Mutating a Minibinder Against a DUF86 Domain Protein

The target was a DUF86 domain-containing protein from Pseudomonadota, or possibly one domain of it: MSDSRLPQYLDEMRRAADNARDFVSGMSLDAFRLDKRTQQAVAMSIIIIGEAATQIMDRYQAFTEAHSDWHWLAMRGMRNRIAHSYFTIDMKIVWTTVQTEIPEILSQLNAISE

The starting binder had 76 residues: PSEEEIAEIAKQAAKKAAKKAEKKAEKEIKKKSYLSPAPYLKKQLKYALKLYKKADTEDMALFVQDVVDDILSQLQ

In silico complex, binder last:
Amino acid sequence: MSDSRLPQYLDEMRRAADNARDFVSGMSLDAFRLDKRTQQAVAMSIIIIGEAATQIMDRYQAFTEAHSDWHWLAMRGMRNRIAHSYFTIDMKIVWTTVQTEIPEILSQLNAISE
Amino acid sequence: PSEEEIAEIAKQAAKKAAKKAEKKAEKEIKKKSYLSPAPYLKKQLKYALKLYKKADTEDMALFVQDVVDDILSQLQ
């Protein structure tokens, strides 16, 4: 009975995290550094995750507090870094985000779907 | 100095800047520990720094600066 947009933001976050994981599937860091299309697709996925996280933080503080173990500020901060400095950012950082944070985000999202 | 030496100097400067920003955030969180969000913000700072500790790059300092600015804005 809620007019909440929280489910939509969580779904956006999930879809973007799934996409980022899938885009680099089977790829090495060296291949990623040479693949401009994949770099841009992953960067956009991270921006979408960070924007969804920002909307949840701004509008659903009770949810954010209940899930304080989620990396809220890191998600927003990475979006800000990419949006501000994409052409100078070291793609190793984007790669590291996909390899370490995306699996965590998906695990957390899956836990609340059950 | 060679390009490699310049890159190493920049890397160490970024590392130093990131530690300074971290200490500033920790000091402000501690100073305002009576505020409801302070424990949450300390945890979030730790998580953000975990992502970048291995990167050891100029982007680490900028990312940490962004997180610190975010924390400080929430403590106002």

The site spanned several target helices and their connecting loops. It offered hydrophobic side chains such as Trp72, Leu73, Met78 and Ile93, a loop from Ser68 to His71, and positive charges at Arg76 and Arg81. The binder faced it with the second and third of its three helices. All structures and binding effects described here were computed, and none was measured in a laboratory. Each round began from the baseline, the best design up to that point.

Round 1 made the mutation Asp59→Glu in the binder's third helix. The aspartate lay against target Ile89 and Ile93 and hydrogen-bonded to the backbone of Asp90. The change was predicted to stabilize the complex greatly, and it entered the baseline. Glutamate kept both isoleucine contacts but lost the hydrogen bond, so the contacts did not explain the gain.

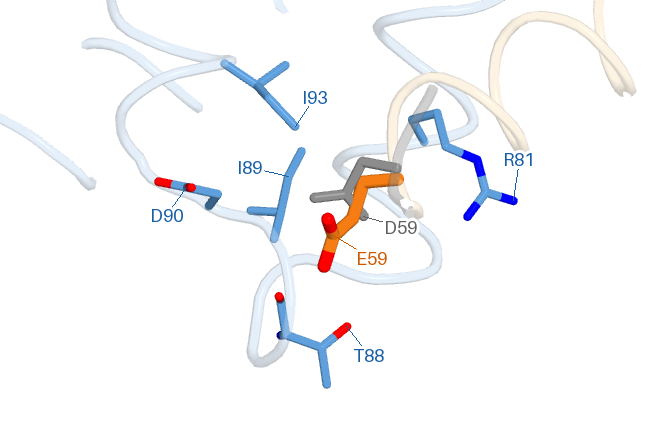
Asp59→Glu, with the old side chain in gray, the new one in orange, and target residues including Ile89, Asp90 and Ile93 in blue. These views use one predicted model apiece and draw its polar contacts as dashes; the description keeps to bonds found in a majority of the models.

Round 2 tried Leu49→Lys in the second helix, where the leucine had no consistent contact with the target. This was expected to hurt badly and was dropped. Lysine made no lasting contact either, but binder Tyr47 changed partners, while Leu51 and Lys54 lost target Glu101 and Thr100, respectively. Perhaps the leucine had helped position its helix.

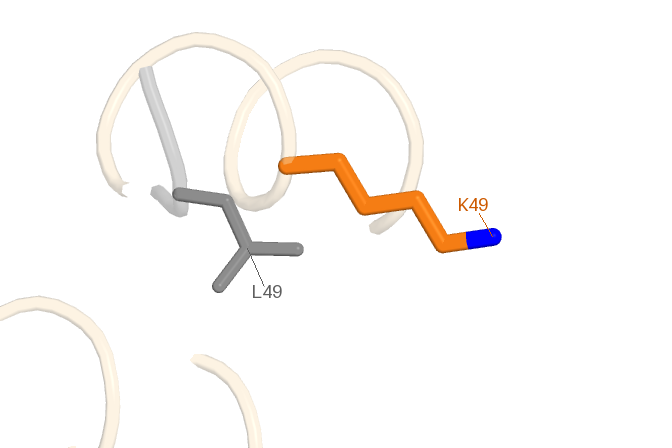
Leu49→Lys, with no target residue near enough to draw.

Round 3 combined Lys43→Asn, Glu59→Asp and Phe63→Leu. Lys43 hydrogen-bonded to target Ser68, Glu59 touched Ile89 and Ile93, and Phe63 covered Ala74, Gly77, Met78 and Arg81. The set was predicted to destabilize the complex severely, so the baseline stood. Asn43 still bonded to Ser68, and Asp59 recovered the bond to Asp90, but Leu63 reached only Gly77 and Met78. Lost coverage may have mattered, although undoing round 1 could also have explained the decline.

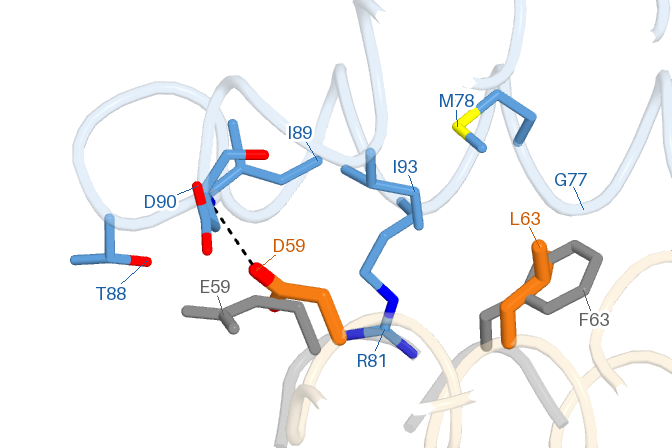
Glu59→Asp and Phe63→Leu beside target Gly77, Met78, Arg81, Ile89 and Ile93.

Round 4 brought Ser36→Pro, Glu59→Asp and Ile71→Val. Ser36 sat in a binder loop without a regular target partner, Glu59 met the two target isoleucines, and Ile71 rested on target Leu73. Together the mutations were expected to help, and all three were carried forward. Asp59 regained its backbone bond, Val71 only grazed Leu73, and Pro36 stayed off the interface. Binder Ala55 picked up target Thr96, while Phe63 lost Arg81. Proline may have stiffened the loop, but its effect could not be separated from the valine's.

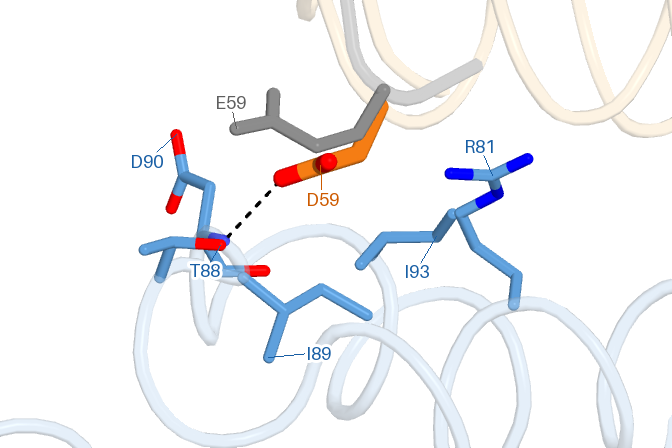
Glu59→Asp near target Arg81, Ile89, Asp90 and Ile93.

Round 5 changed the third helix with Asp59→Ser, Asp66→Ala and Asp70→Tyr. Asp59 bonded to the target's Asp90 backbone, while Asp66 and Asp70 formed salt bridges with target Arg81 and Arg76. A large destabilization was predicted, and the variant was discarded. It could not be placed reliably on the target, plausibly because both arginines had lost their negatively charged partners.

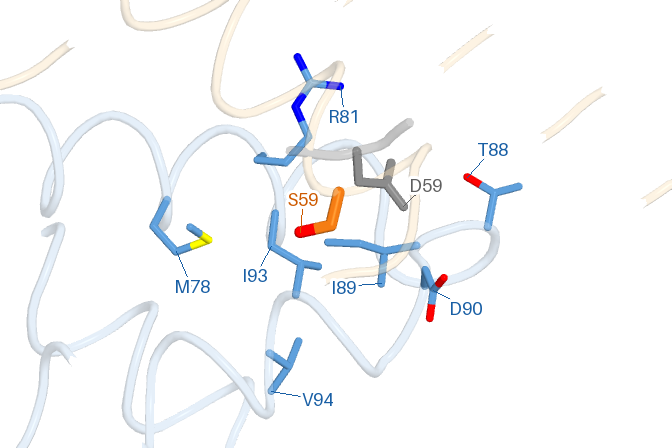
Asp59→Ser, overlaid on the earlier design's pose, near target Ile89, Asp90 and Ile93.

Round 6 tested Met60→Gln, Phe63→Leu and Val71→Ile on the same helix. Met60 touched target Ile93, Phe63 lay over Ala74, Gly77 and Met78, and Val71 brushed Leu73. These mutations were expected to hurt a great deal and were not kept. No dependable bound arrangement emerged. A polar glutamine and a smaller leucine may have weakened the hydrophobic face, though neither was tested alone.

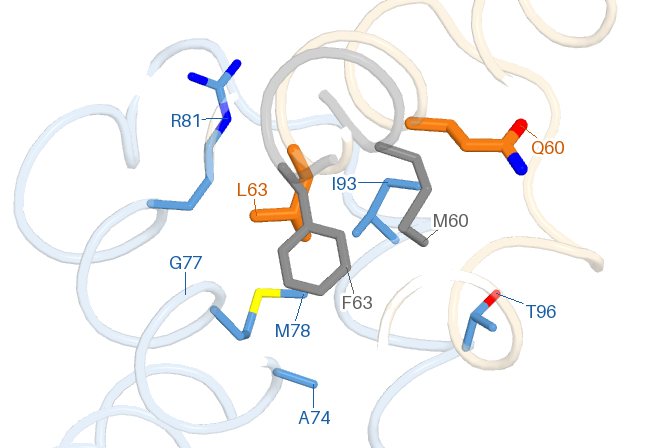
Phe63→Leu and Met60→Gln with target Ala74, Gly77, Met78 and Ile93.

Round 7 made Ala10→Lys in the first helix, at a position with no sustained target contact. It was predicted to destabilize the complex strongly, and alanine stayed. The lysine found no partner, while binder Lys54 and Ala55 lost target Thr100 and Thr96. A long, charged side chain may have disturbed how the binder's helices fitted together.

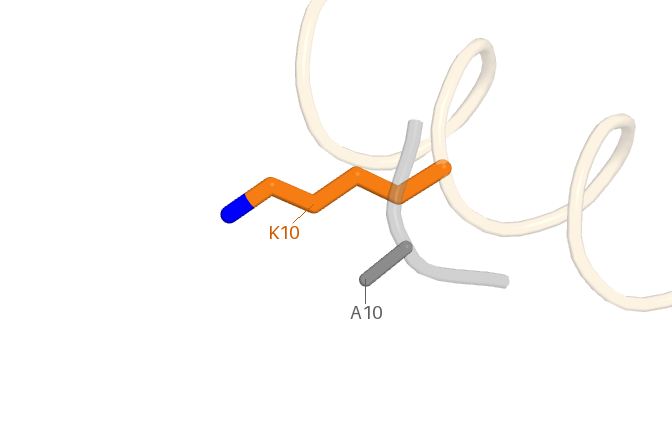
Ala10→Lys, with the old binder overlaid on the new pose and no target residue close enough to show.

Round 8 introduced Lys43→Ser, Gln44→Ile and Leu51→Asn along the second helix. Lys43 bonded to target Ser68, and Leu51 leaned on Glu101. Gln44 hydrogen-bonded to the target backbone at Ser68, Trp70, Trp72 and Leu73, and also nestled against the latter two. The trio was expected to hurt severely and was set aside. Its position on the target was uncertain. Isoleucine's side chain cannot form hydrogen bonds, which made the loss of the glutamine's network a likely contributor.

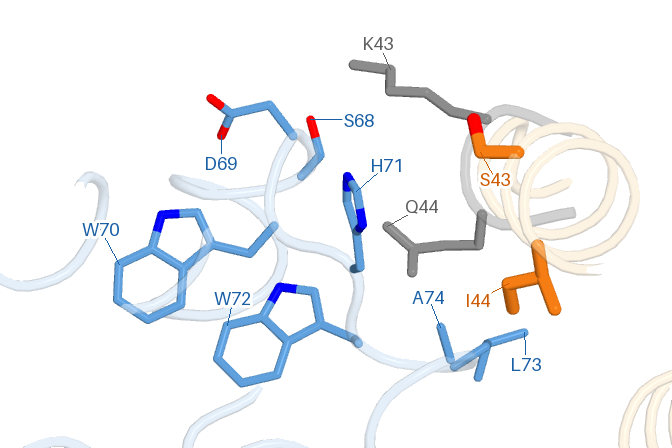
Gln44→Ile and Lys43→Ser, superimposed on the earlier pose, beside target Ser68 through Ala74.

Round 9 took Lys43→Asn alone, replacing the lysine that bonded to target Ser68. The prediction was a much less stable complex, so lysine remained. Asparagine bonded to the Ser68 backbone, but binder Tyr47, Lys54 and Ala55 lost target Asp69, Thr100 and Thr96. The shorter side chain may have made its bond at the cost of shifting the helix.

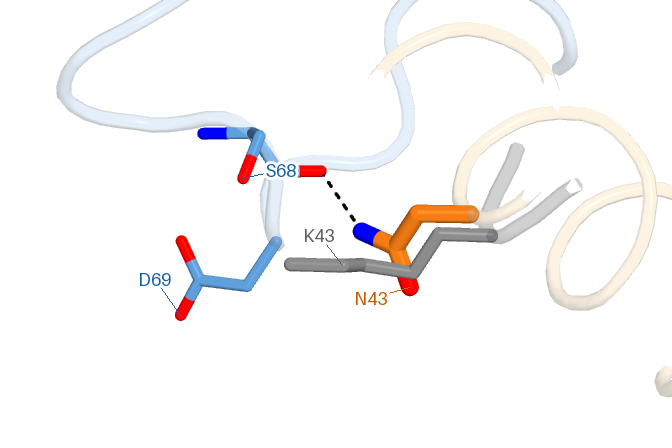
Lys43→Asn next to target Ser68 and Asp69.

Round 10 tried Tyr34→Gly at a binder loop position without persistent target contact. This was expected to do substantial harm, and the baseline held. The variant had no trustworthy placement. Exchanging an aromatic ring for flexible glycine might have loosened the loop leading into the second helix.

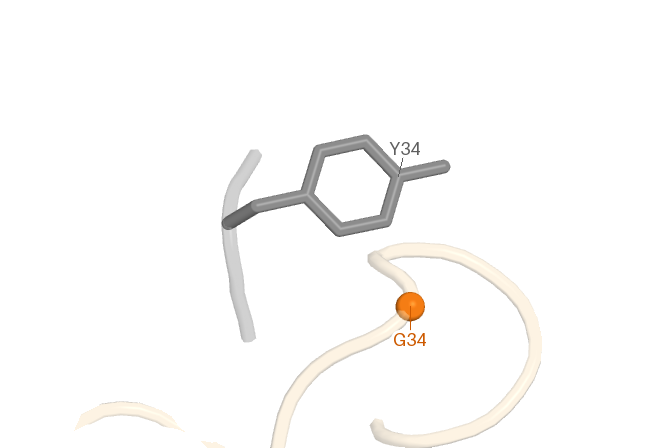
Tyr34→Gly, overlaid on the earlier pose, with no target residue within drawing range.

Round 11 joined Thr57→Ser, Asp59→Glu and Phe63→Asn. Thr57, in a loop, touched target Lys92; Asp59 met Ile89, Asp90 and Ile93; and Phe63 covered Ala74, Gly77 and Met78. The combination was predicted to destabilize the complex greatly and was rejected. Its binding geometry was unresolved. Since glutamate had been favored in round 1, a small polar asparagine facing a nonpolar patch seemed the likelier cause, although the baseline had changed in between.

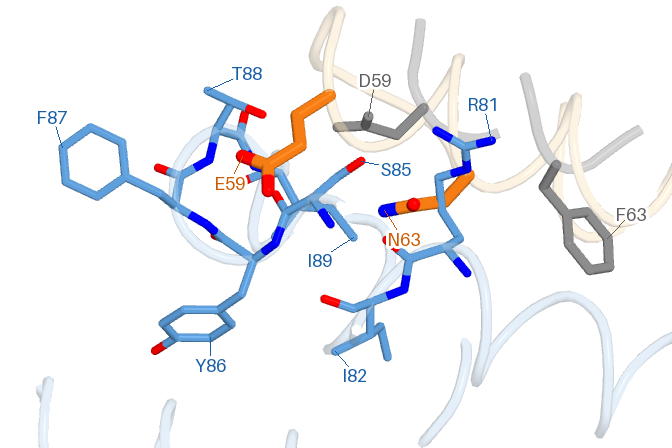
Asp59→Glu and Phe63→Asn, placed on the earlier pose, near target Arg81, Tyr86 and Ile89.

Round 12 made Ser33→Ala, Pro36→Ser and Val71→Ile. Neither loop residue had a regular target partner, and Val71 only skimmed target Leu73. The mutations were expected to hurt considerably, and none was retained. No reliable arrangement was found. This was the starting sequence plus Ala33, so the decline fitted a benefit from Pro36 and Val71 together, though the alanine could have done harm too.

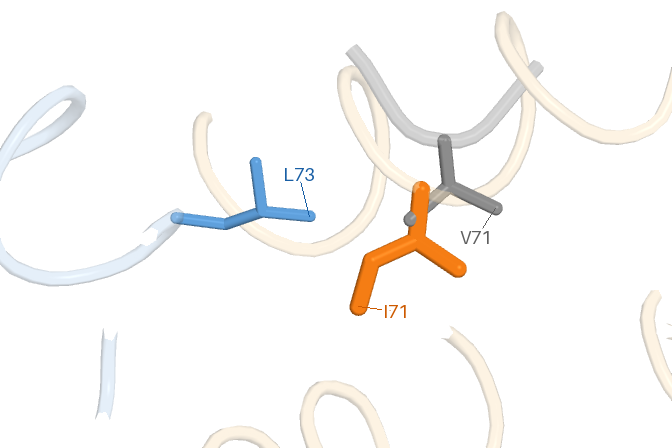
Val71→Ile beside target Leu73.

Round 13 tested Tyr40→His, Leu41→Tyr and Tyr47→Trp in the second helix. Tyr40 lay against target Ser68 and Trp72, Leu41 just reached Leu73, and Tyr47 met Asp69 and His71. The complex was predicted to be far less stable, leaving the baseline unchanged. The new contacts could not be assigned with confidence. Larger rings at binder positions 41 and 47 may have caused crowding, while histidine offered less surface than tyrosine.

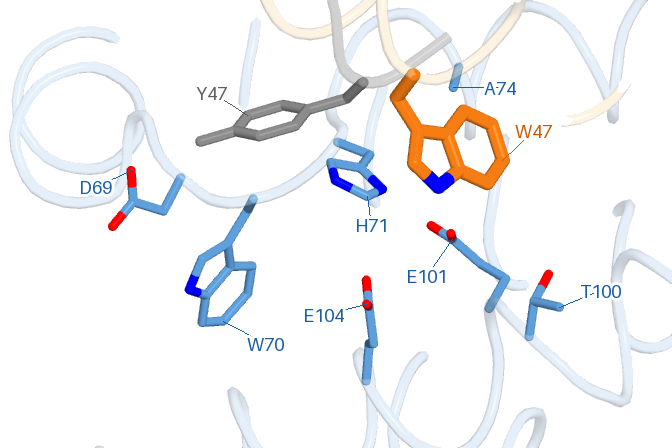
Tyr47→Trp among target Asp69, His71, Ala74 and Glu101.

Round 14 combined Lys54→Arg, Ala55→Gly and Leu62→Val, in and around the connection between the second and third helices. The original residues touched target Thr100, Thr96 and Arg81, respectively. Expected to hurt sharply, the set was dropped. It gave no convincing bound structure. Glycine and valine both removed packing surface, and valine suits helices less well than leucine, but individual effects remained unknown.

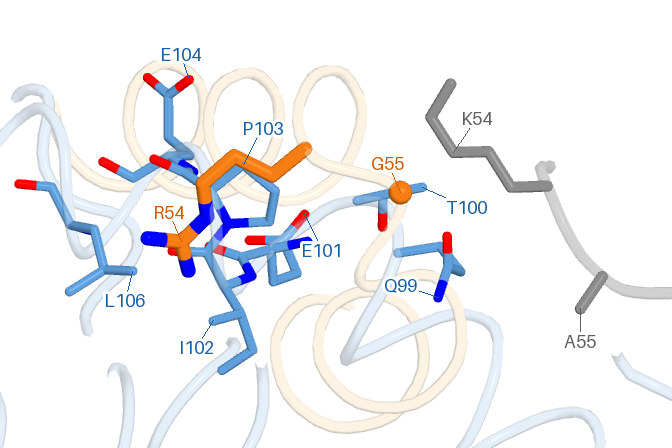
Lys54→Arg and Ala55→Gly, superimposed on the earlier pose, near target Gln99, Thr100 and Glu101.

Round 15 made Ala18→Val in the first helix, where alanine had no lasting target contact. Predicted stability was essentially unchanged, and the baseline kept alanine. Valine also stayed off the interface, and the position apparently had room for a slightly larger nonpolar group.

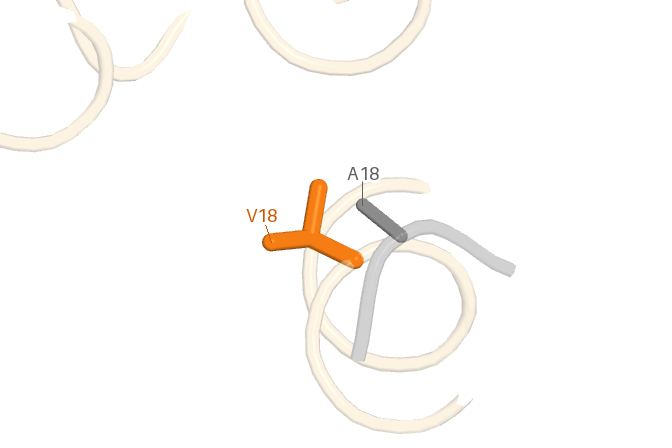
Ala18→Val, with no target residue close enough to appear.

Round 16 tried Ala17→Pro at the neighboring position, likewise without a consistent target partner. It was predicted to destabilize the complex severely and was not adopted. The binder could not be positioned with confidence. Proline lacks the backbone hydrogen that helical bonding needs, so it probably distorted the first helix.

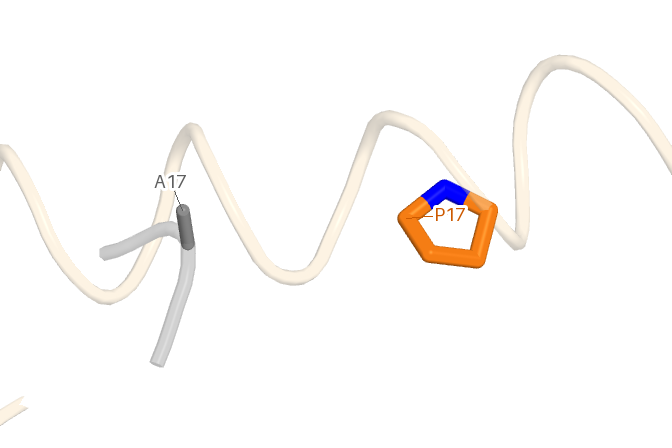
Ala17→Pro, overlaid on the earlier pose, with no target residue nearby to draw.

Round 17 made Ala13→Lys, replacing another first-helix alanine that did not steadily engage the target. This was expected to hurt greatly, so alanine was retained. Lysine found no target partner. Binder Ala48 and Phe63 gained contacts with target Ala74 and Arg81, while Ala55 lost Thr96. Those shifts suggested an indirect disturbance but did not explain so large a penalty.

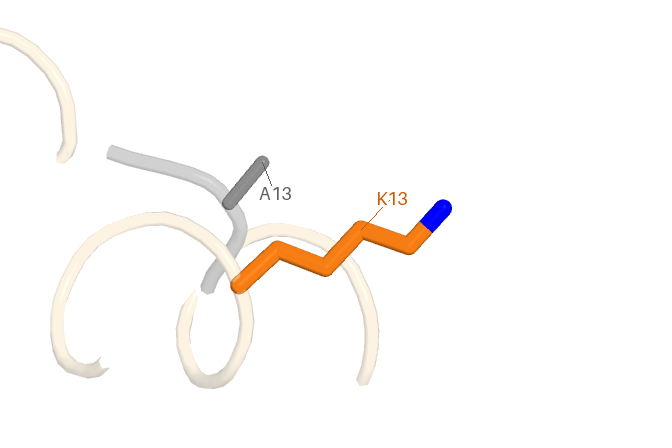
Ala13→Lys, with the target too distant to be shown.

The best design overall came from round 4: PSEEEIAEIAKQAAKKAAKKAEKKAEKEIKKKSYLPPAPYLKKQLKYALKLYKKADTEDMALFVQDVVDDVLSQLQ

It differed from the start only by Ser36→Pro and Ile71→Val, since position 59 had returned to aspartate. It was predicted to form a far more stable complex than the starting binder, with a confidently modelled interface.

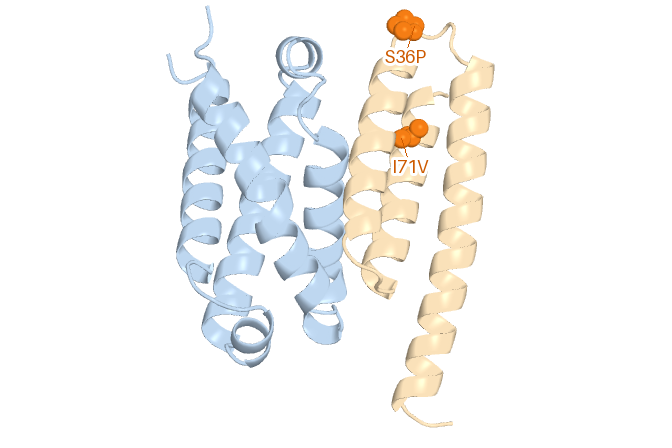
The final complex, with the target in pale blue, the binder in pale orange, and the side chains from Ser36→Pro and Ile71→Val as orange spheres.

For this target, the predictions favored a second helix with an amide at Gln44 to bond to the target backbone, aromatic rings at Tyr40 and Tyr47 on either side, and a long lysine at position 43 to reach target Ser68. On the third helix, they favored a broad ring at Phe63 over target Ala74, Gly77 and Met78, with nonpolar Met60 and Val67 against target Ile93 and Leu73. Binder Asp66 and Asp70 supplied negative charges for target Arg81 and Arg76. Position 59 took either acid: glutamate did better in the starting sequence, while the best design carried aspartate. Apart from positions 43 and 59, these preferences rested on modelled contacts and grouped mutations.

The predictions also favored Pro36 and Val71 as a pair, and they disfavored combinations that removed the salt bridges, replaced Gln44 or shrank Phe63. Away from the interface, they favored leaving the binder's framework undisturbed, which meant avoiding lysine at positions 10, 13 and 49, proline at 17 and glycine at 34.